The target is a GIY-YIG domain-containing protein from the Patescibacteria group, possibly a single domain of it.

Target sequence: MYYVYIIKLSNNLLYTGRSDNLTRRMLEHNRGKVKATKNYRPIKLIYYEAFCVKLDTIRREKYLKTTQGKRMIKLMLKESIK

Starting nanobody, numbered sequentially along the chain: QVQLVESGGGLAQAGGSLRLSCAASGRPINTLGIAWFRQPPGKEREFVAAGAFGGGDTYYADSVKGRFTISRDNAKNTVYLQMNSLKPEDTAVYYCAATLWIGGTRPEEFDYWGQGTQVTVSS

The two are predicted to dock like this:
């Protein structure tokens, strides 16, 4: 399975990423192994989607990073991103 | 919803200084990534400065490095752009923008925009 995910950082900002191993990736974030998030630990996983095909995951991550995708996330995760 | 209101624009002489303010409402600024953009006359909107005010680095366009400083006052929920050593090329409408996501300097990455404040620098 391939995952697209959203985490909440310690500075309250969001990060969108993808991985083929969600548990390992969350450990990597919290251990400071990811440059983009290492200064904003601990992180909290707040949302993920799973796909059988990597290309569908890549397309979904790209969409979630657009203005429309971010608007959908803000509505869908309204309580999580408080 | 996040609302942003810019103020502090006006007329300055070359070599002078102005301080712009961006008052935010709806969310604390320590939960926002905030950037300043500007639109010079007849040109497209361009990046000026950015910061993540829950923690993180500040970034500046090469054209303003060493002259402009982005800062904050969490108690007033306001972000500032201190503009020193002003040049006529700094003449533009200045916009404050905000996002809930970490990171960028491109306008499409920002979800909330102010109405803008005019800065005019005469020689």
């Amino acid at each position: 399975m391939y995952y697209v995910y959203i985490i909440k950082l310690s500075n309250n900002l969001l990060y969108t990423g993808r991985s083929d191993n969600l548990t390992r990736r969350m450990l990597e974030h919290n251990r400071g192994k990811v440059k983009a998030t290492k200064n904003y630990r601990p992180i909290k996983l707040i949302y993920y989607e799973a796909f059988c095909v990597k290309l569908d995951t890549i397309r979904r991550e790209k969409y979630l990073k657009t203005t429309q995708g971010k608007r959908m996330i803000k509505l869908m995760l309204k309580e999580s991103i408080k | 919803q996040v609302q942003l209101v810019e103020s502090g624009g006006g007329l300055a002489q070359a070599g002078g200084s102005l301080r712009l303010s961006c008052a935010a409402s709806g969310r604390p600024i320590n939960t926002l990534g905030i950037a300043w953009f500007r639109q010079p006359p007849g040109k497209e909107r361009e990046f000026v400065a950015a910061g993540a005010f829950g923690g993180g680095d500040t970034y500046y366009a090469d054209s303003v490095k060493g002259r402009f400083t982005i800062s904050r006052d969490n108690a007033k929920n306001t972000v500032y752009l201190q503009m020193n050593s002003l040049k006529p090329e700094d003449t533009a409408v200045y916009y404050c923008a905000a996002t809930l996501w970490i990171g960028g300097t491109r306008p499409e990455e920002f979800d909330y925009w102010g109405q803008g404040t005019q800065v005019t620098v005469s020689s």

All structures and binding effects described here were computed, not measured.

## Trial 1: Position 101

The first substitution changed the binder's tryptophan 101, in the CDR3 loop, to glutamate. The tryptophan lay against the target's Leu14, Lys70, Ile73 and Lys74 and hydrogen-bonded to Thr16. Predicted binding was far weaker, and no reliable bound structure emerged. Even with lysines nearby, a small charged group probably could not replace a broad ring covering nonpolar surface.

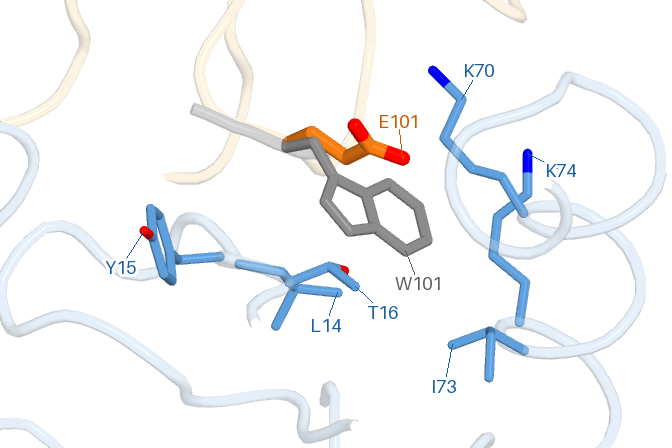
Tryptophan 101 (gray) to glutamate (orange), overlaid on the earlier pose, with target residues in blue, including Leu14, Lys70, Ile73 and Lys74. Here and below, any dashes link polar atoms that lie close in one sampled model; the text follows the consensus of the predictions, so the two can differ.

## Trial 2: Positions 54 and 100

Glycine 54 in CDR2 was changed to leucine, and leucine 100 in CDR3 to phenylalanine. Gly54 only grazed the target's Asn11, while Leu100 paired its backbone with target Leu14 and rested on Lys74. The pair was predicted to weaken binding greatly, leaving the complex uncertain. Either larger side chain might have crowded the interface.

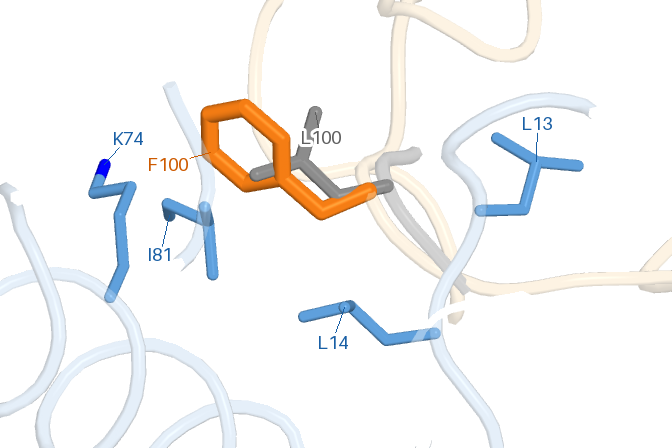
Leucine 100 to phenylalanine, near target Leu13, Leu14, Lys74 and Ile81.

## Trial 3: Positions 30, 34, 100 and 106

This trial changed asparagine 30 to serine, isoleucine 34 to methionine, leucine 100 to glutamate and arginine 106 to glutamate. Asn30 brushed the target's Asn11 and Asn12, Leu100 met Leu14 and Lys74, and the others had no consistent contact. Predicted binding was much weaker, again without a dependable structure. Losing leucine's fit is a plausible cause, though it was not isolated.

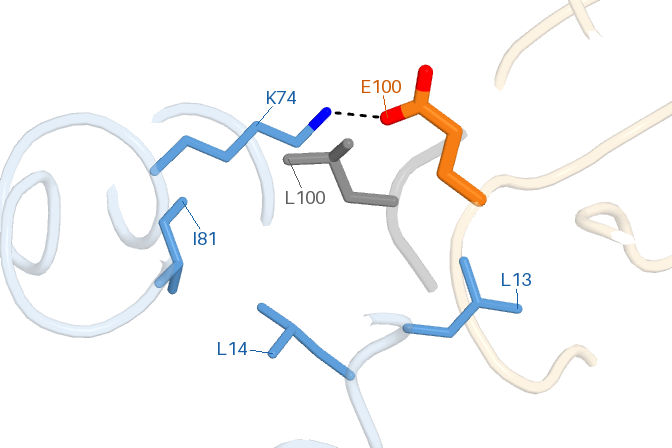
Leucine 100 to glutamate, near target Leu13, Leu14, Lys74 and Ile81.

## Trial 4: Position 110

Phenylalanine 110, a CDR3 residue without lasting target contact, was changed to isoleucine. Predicted binding was weaker. Ile110 also stayed clear of the target, but the binder's Asp111 lost its salt bridge to Lys70, and Tyr112 its hydrogen bond to Lys74. The aromatic ring may have braced the loop that presented these neighbors.

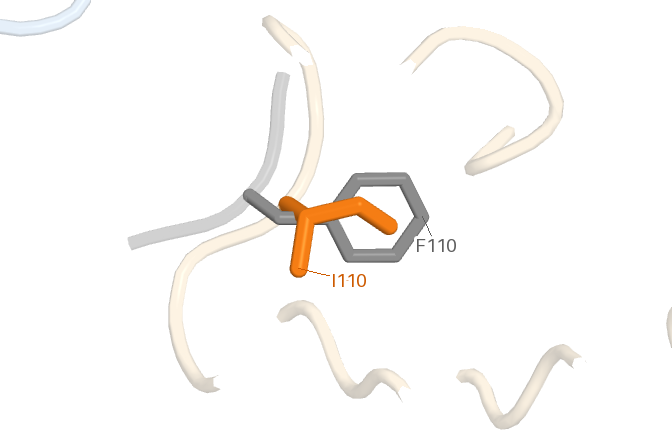
Phenylalanine 110 to isoleucine, with no target residue close enough to draw.

## Trial 5: Positions 31 and 52

Threonine 31 in CDR1 was changed to serine, and alanine 52 in CDR2 to asparagine. Thr31 rested on the target's Asn12, and Ala52 skimmed Asn11 and Leu13. Together they were predicted to strengthen binding, making this the best design so far.

Ser31 hydrogen-bonded to the target's Asn11 backbone, and Asn52 settled against Leu13 and Tyr40. The binder's Arg27, Asn30 and Asp57 gained hydrogen bonds to Asn12, Asn11 and Tyr40, respectively. Compact polar residues seemed to suit this edge of the site, though the credit cannot be divided.

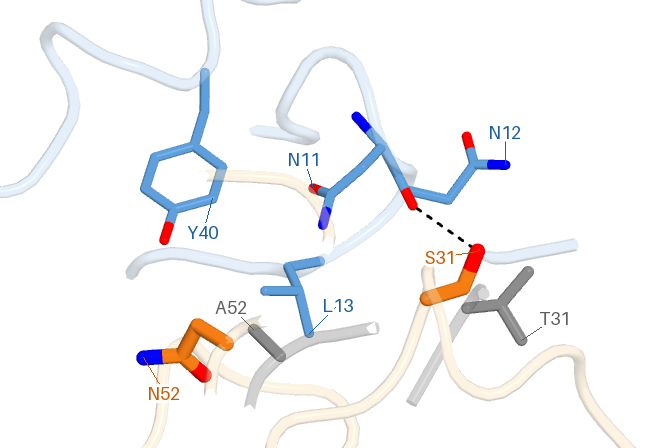
Threonine 31 to serine and alanine 52 to asparagine, beside target Asn11, Asn12, Leu13 and Tyr40.

## Trial 6: Position 99

Threonine 99 in CDR3, in marginal contact with the target's Leu13 and Lys70, was changed to aspartate. Predicted binding was weaker than for the best design so far, although Asp99 formed salt bridges with Lys70 and Lys74. The contacts do not explain this. Possibly the new charge competed with the binder's Asp111, which already engaged Lys70.

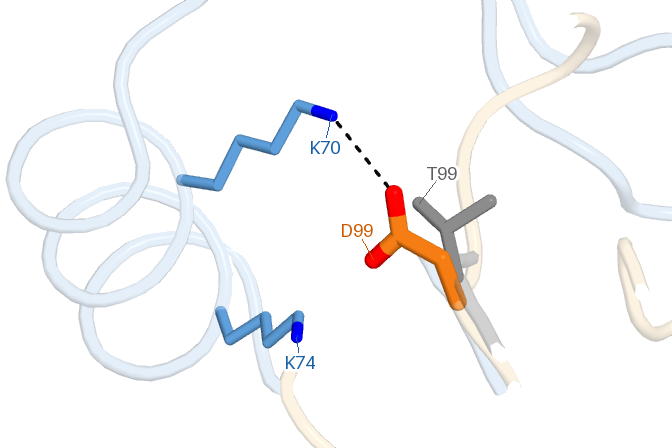
Threonine 99 to aspartate, with target Lys70 and Lys74.

## Trial 7: Position 33

Glycine 33 in CDR1, which grazed the target's Leu13, was changed to glutamate. The substitution was predicted to weaken binding sharply. Glu33 hardly reached Leu13 either, and the binder's Asn30 and Asp57 lost their hydrogen bonds to Asn11 and Tyr40. A longer side chain may have displaced the surrounding loops, with its charge poorly suited to a nonpolar neighbor.

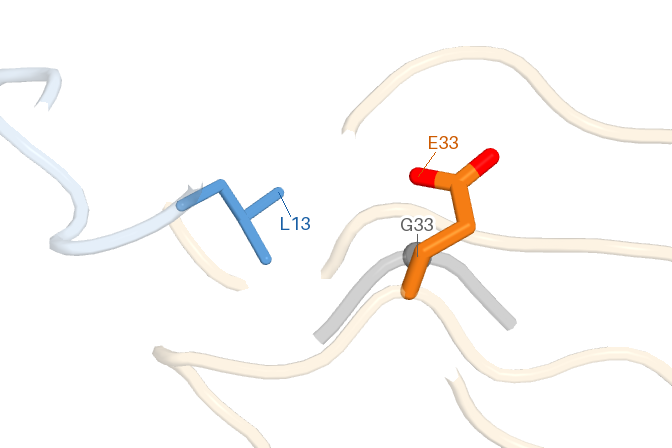
Glycine 33 to glutamate, beside target Leu13.

## Trial 8: Positions 31, 32, 33 and 112

Here serine 31 was changed to lysine, leucine 32 to methionine, glycine 33 to serine and tyrosine 112 to aspartate. Ser31 hydrogen-bonded to the target's Asn11, Leu32 and Gly33 brushed Leu13, and Tyr112 hydrogen-bonded to Lys74. Predicted binding was essentially unchanged, and the substitutions were not kept.

Lys31 leaned on target Asn12, and Asp112 formed a salt bridge with Lys74, but CDR1's hydrogen bonds to Asn11 and Asn12 disappeared. Gains and losses may have canceled.

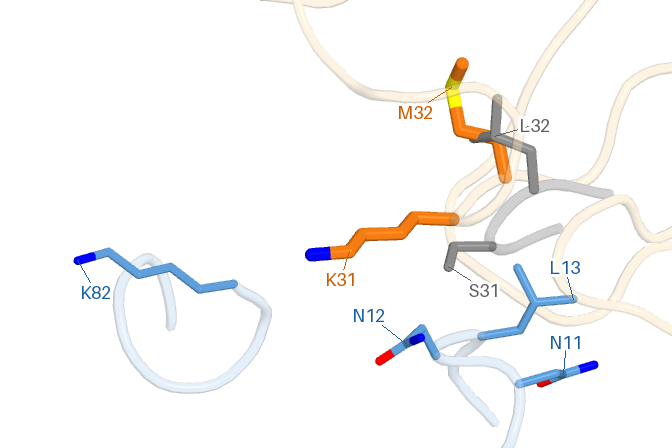
Serine 31 to lysine and leucine 32 to methionine, near target Asn11, Asn12 and Leu13.

## Trial 9: Position 111

Aspartate 111 in CDR3, salt-bridged to the target's Lys70, was changed to valine. This was predicted to weaken binding. Val111 scarcely reached Lys70, and the binder's Glu109 lost its backbone hydrogen bond to that lysine. Valine apparently gave up the charge pairing while being too short to offer useful packing.

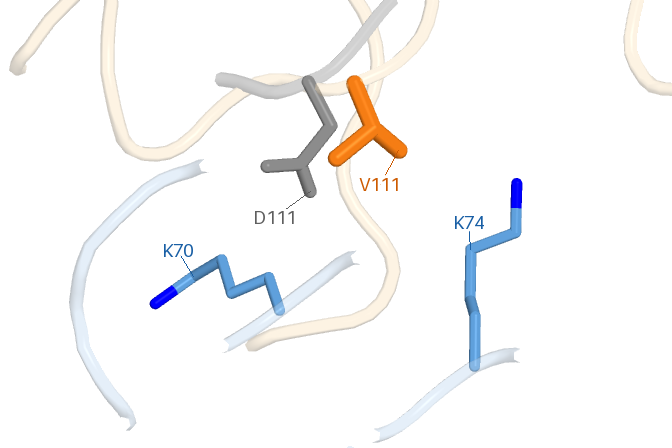
Aspartate 111 to valine, near target Lys70 and Lys74.

## Trial 10: Positions 99, 104, 110 and 111

Within CDR3, threonine 99 was changed to aspartate, glycine 104 to serine, phenylalanine 110 to tyrosine and aspartate 111 to leucine. Thr99 skimmed the target's Leu13 and Lys70, Asp111 paired with Lys70, and the others lacked regular contact. Predicted binding was stronger, and all four were carried into the new best design so far.

Asp99 took over the salt bridge to Lys70, while Leu111 lay against Thr67 and Lys70. Tyr110 just reached Thr67, and Ser104 stayed clear. Since Asp99 alone had been unfavorable, its value evidently depended on its companions. Perhaps moving the charge to 99 freed 111 to cover the lysine's hydrocarbon stem.

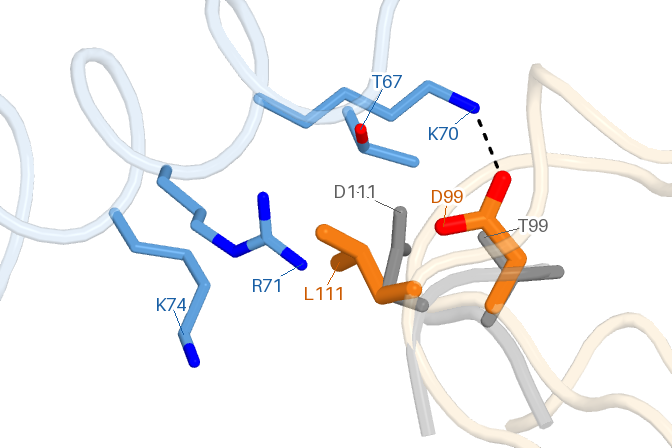
Aspartate 111 to leucine and threonine 99 to aspartate, with target Thr67, Lys70, Arg71 and Lys74.

## Trial 11: Positions 31, 52, 55 and 100

Serine 31, glycine 55 and leucine 100 were each changed to methionine, and asparagine 52 to phenylalanine. On the target, Ser31 bonded to Asn11, Asn52 met Leu13 and Tyr40, Gly55 grazed Asn39 and Tyr40, and Leu100 engaged Leu14 and Lys74. Predicted binding was far weaker.

Met31 packed against Asn12, Phe52 and Met55 against Tyr40, and Met100 additionally reached Ile81. However, CDR1 lost its hydrogen bonds to Asn11 and Asn12. The added bulk may have prevented a close polar fit, though no single substitution can be blamed.

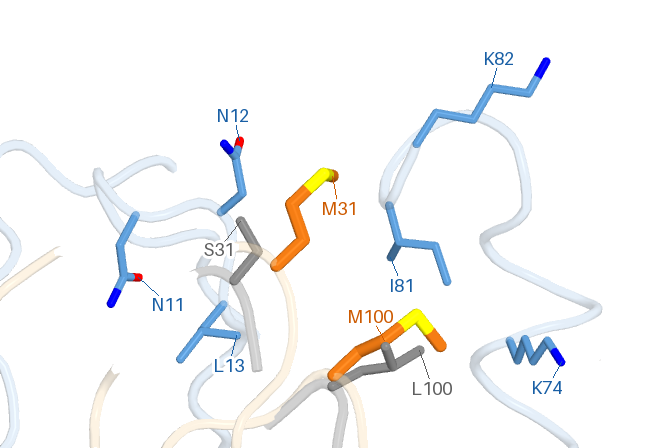
Leucine 100 and serine 31 to methionine, near target Asn11, Asn12, Lys74 and Ile81.

## Trial 12: Position 99

Aspartate 99, which lay against the target's Lys70 and formed a salt bridge with it, was changed to tyrosine. Predicted binding became much weaker, with no trustworthy bound arrangement. Tyrosine removed the charge and was probably too large for a space that had accepted threonine and aspartate.

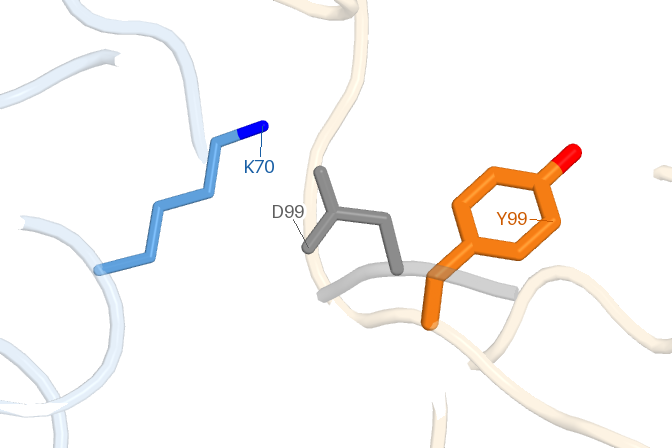
Aspartate 99 to tyrosine, beside target Lys70.

## Trial 13: Position 28

Proline 28 in CDR1, which had no persistent target contact, was changed to threonine. The substitution was predicted to strengthen binding and became part of the best design so far. Thr28 made no steady contact either, so contacts do not explain the gain. Removing proline's backbone constraint may have let CDR1 settle more comfortably.

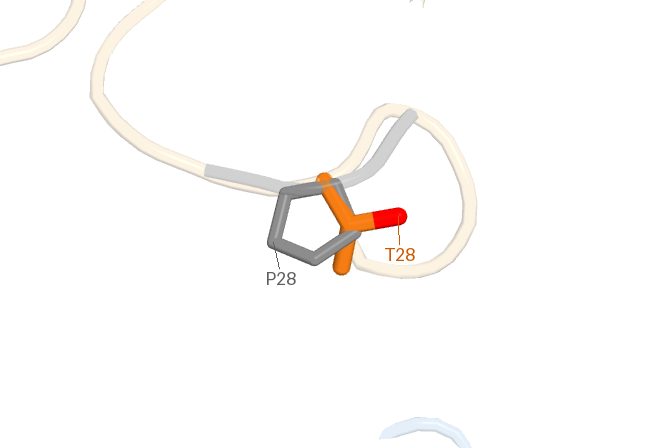
Proline 28 to threonine, with no target residue near enough to show.

## Trial 14: Position 33

Glycine 33, still only brushing the target's Leu13, was changed to tryptophan. Predicted binding was weaker. Trp33 did pack against Leu13, but the binder's Arg27, Asn30 and Phe53 lost hydrogen bonds to Asn12, Asn11 and Tyr40, respectively. As with glutamate, a large side chain seemed to disturb its neighbors, whereas small serine had been tolerated in combination.

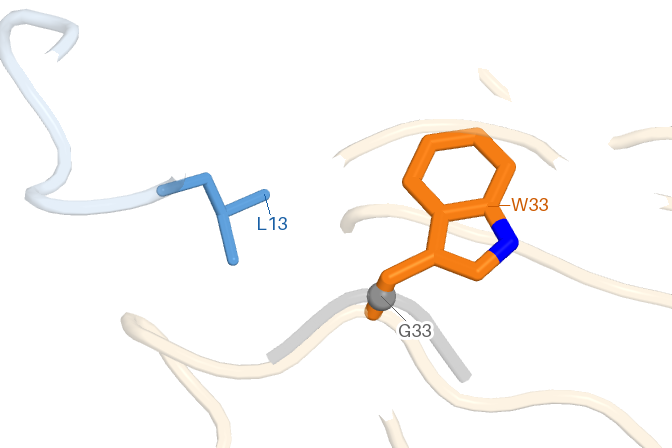
Glycine 33 to tryptophan, beside target Leu13.

## Trial 15: Positions 27, 52, 55 and 111

Arginine 27, asparagine 52 and leucine 111 were each changed to lysine, and glycine 55 to glutamate. Arg27 hydrogen-bonded to the target's Asn12, Asn52 rested on Leu13, and Leu111 covered Thr67 and Lys70. Gly55's backbone hydrogen-bonded to Lys35, Ala36 and Asn39.

The set was predicted to weaken binding severely, and no convincing complex formed. Lys111 may have repelled target Lys70, or Glu55 may have blocked the close backbone approach, but these effects were not separated.

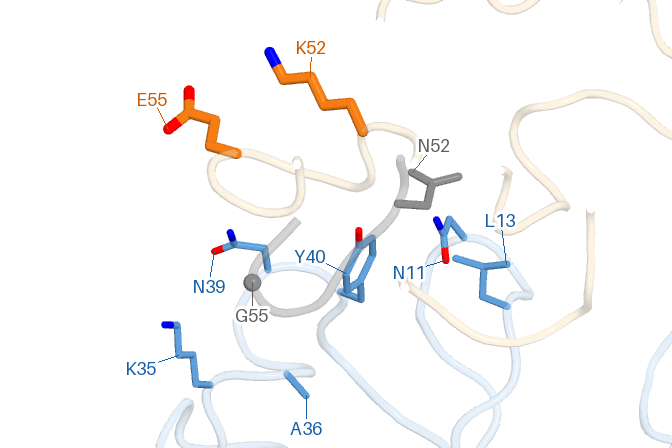
Glycine 55 to glutamate and asparagine 52 to lysine, overlaid on the earlier pose, near target Leu13, Lys35, Ala36, Asn39 and Tyr40.

## Trial 16: Position 102

Isoleucine 102 in CDR3 was changed to methionine. The isoleucine paired its backbone with the target's Leu14 and lay against Tyr40. Predicted binding was weaker. Met102 kept those contacts and added Leu9, Tyr15 and Ala36, but the binder's Phe53 and Gly55 lost backbone hydrogen bonds to Tyr40, Lys35 and Ala36. The longer side chain may have nudged that target loop away from CDR2.

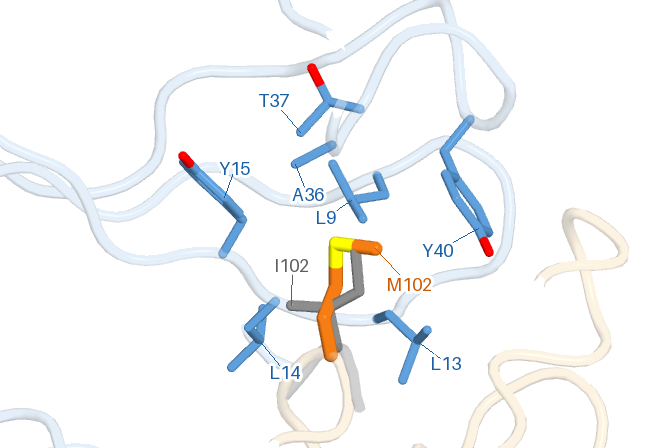
Isoleucine 102 to methionine, among target Leu9, Leu14, Tyr15, Ala36 and Tyr40.

## What the predictions favor

The overall best design came from trial 13 and carried Thr28, Ser31, Asn52, Asp99, Ser104, Tyr110 and Leu111. Its predicted binding was far stronger than the starting design's, with a confidently modelled interface.

Final sequence: QVQLVESGGGLAQAGGSLRLSCAASGRTINSLGIAWFRQPPGKEREFVAAGNFGGGDTYYADSVKGRFTISRDNAKNTVYLQMNSLKPEDTAVYYCAADLWIGSTRPEEYLYWGQGTQVTVSS

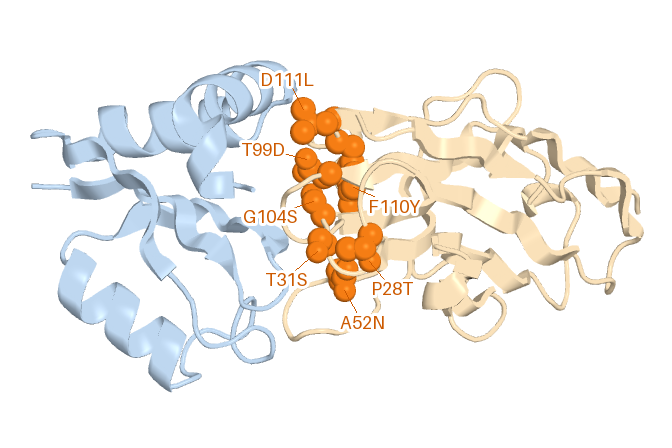
The final complex, with the target pale blue, the binder pale orange and side chains that differ from the start as orange spheres.

At the center, the predictions favored binder Leu100 and Ile102 pairing their backbones with the target strand at Leu14, and the large ring of Trp101 bridging that strand and the helix bearing Lys70 and Ile73. Along that helix, they favored a short acidic residue at 99 combined with leucine at 111, an aromatic residue supporting the loop at 110, and a polar partner for Lys74 at 112.

Toward the target's Asn11, Asn12 and the loop from Lys35 to Tyr40, they favored hydrogen bonding, with Arg27, compact polar residues at 31 and 52, glycine at 55, and threonine over proline at 28. Much of this evidence came from combined substitutions. The changes to avoid were large side chains at 33 or 99, a charge in place of Trp101, and extra packing gained at the expense of neighboring backbone hydrogen bonds.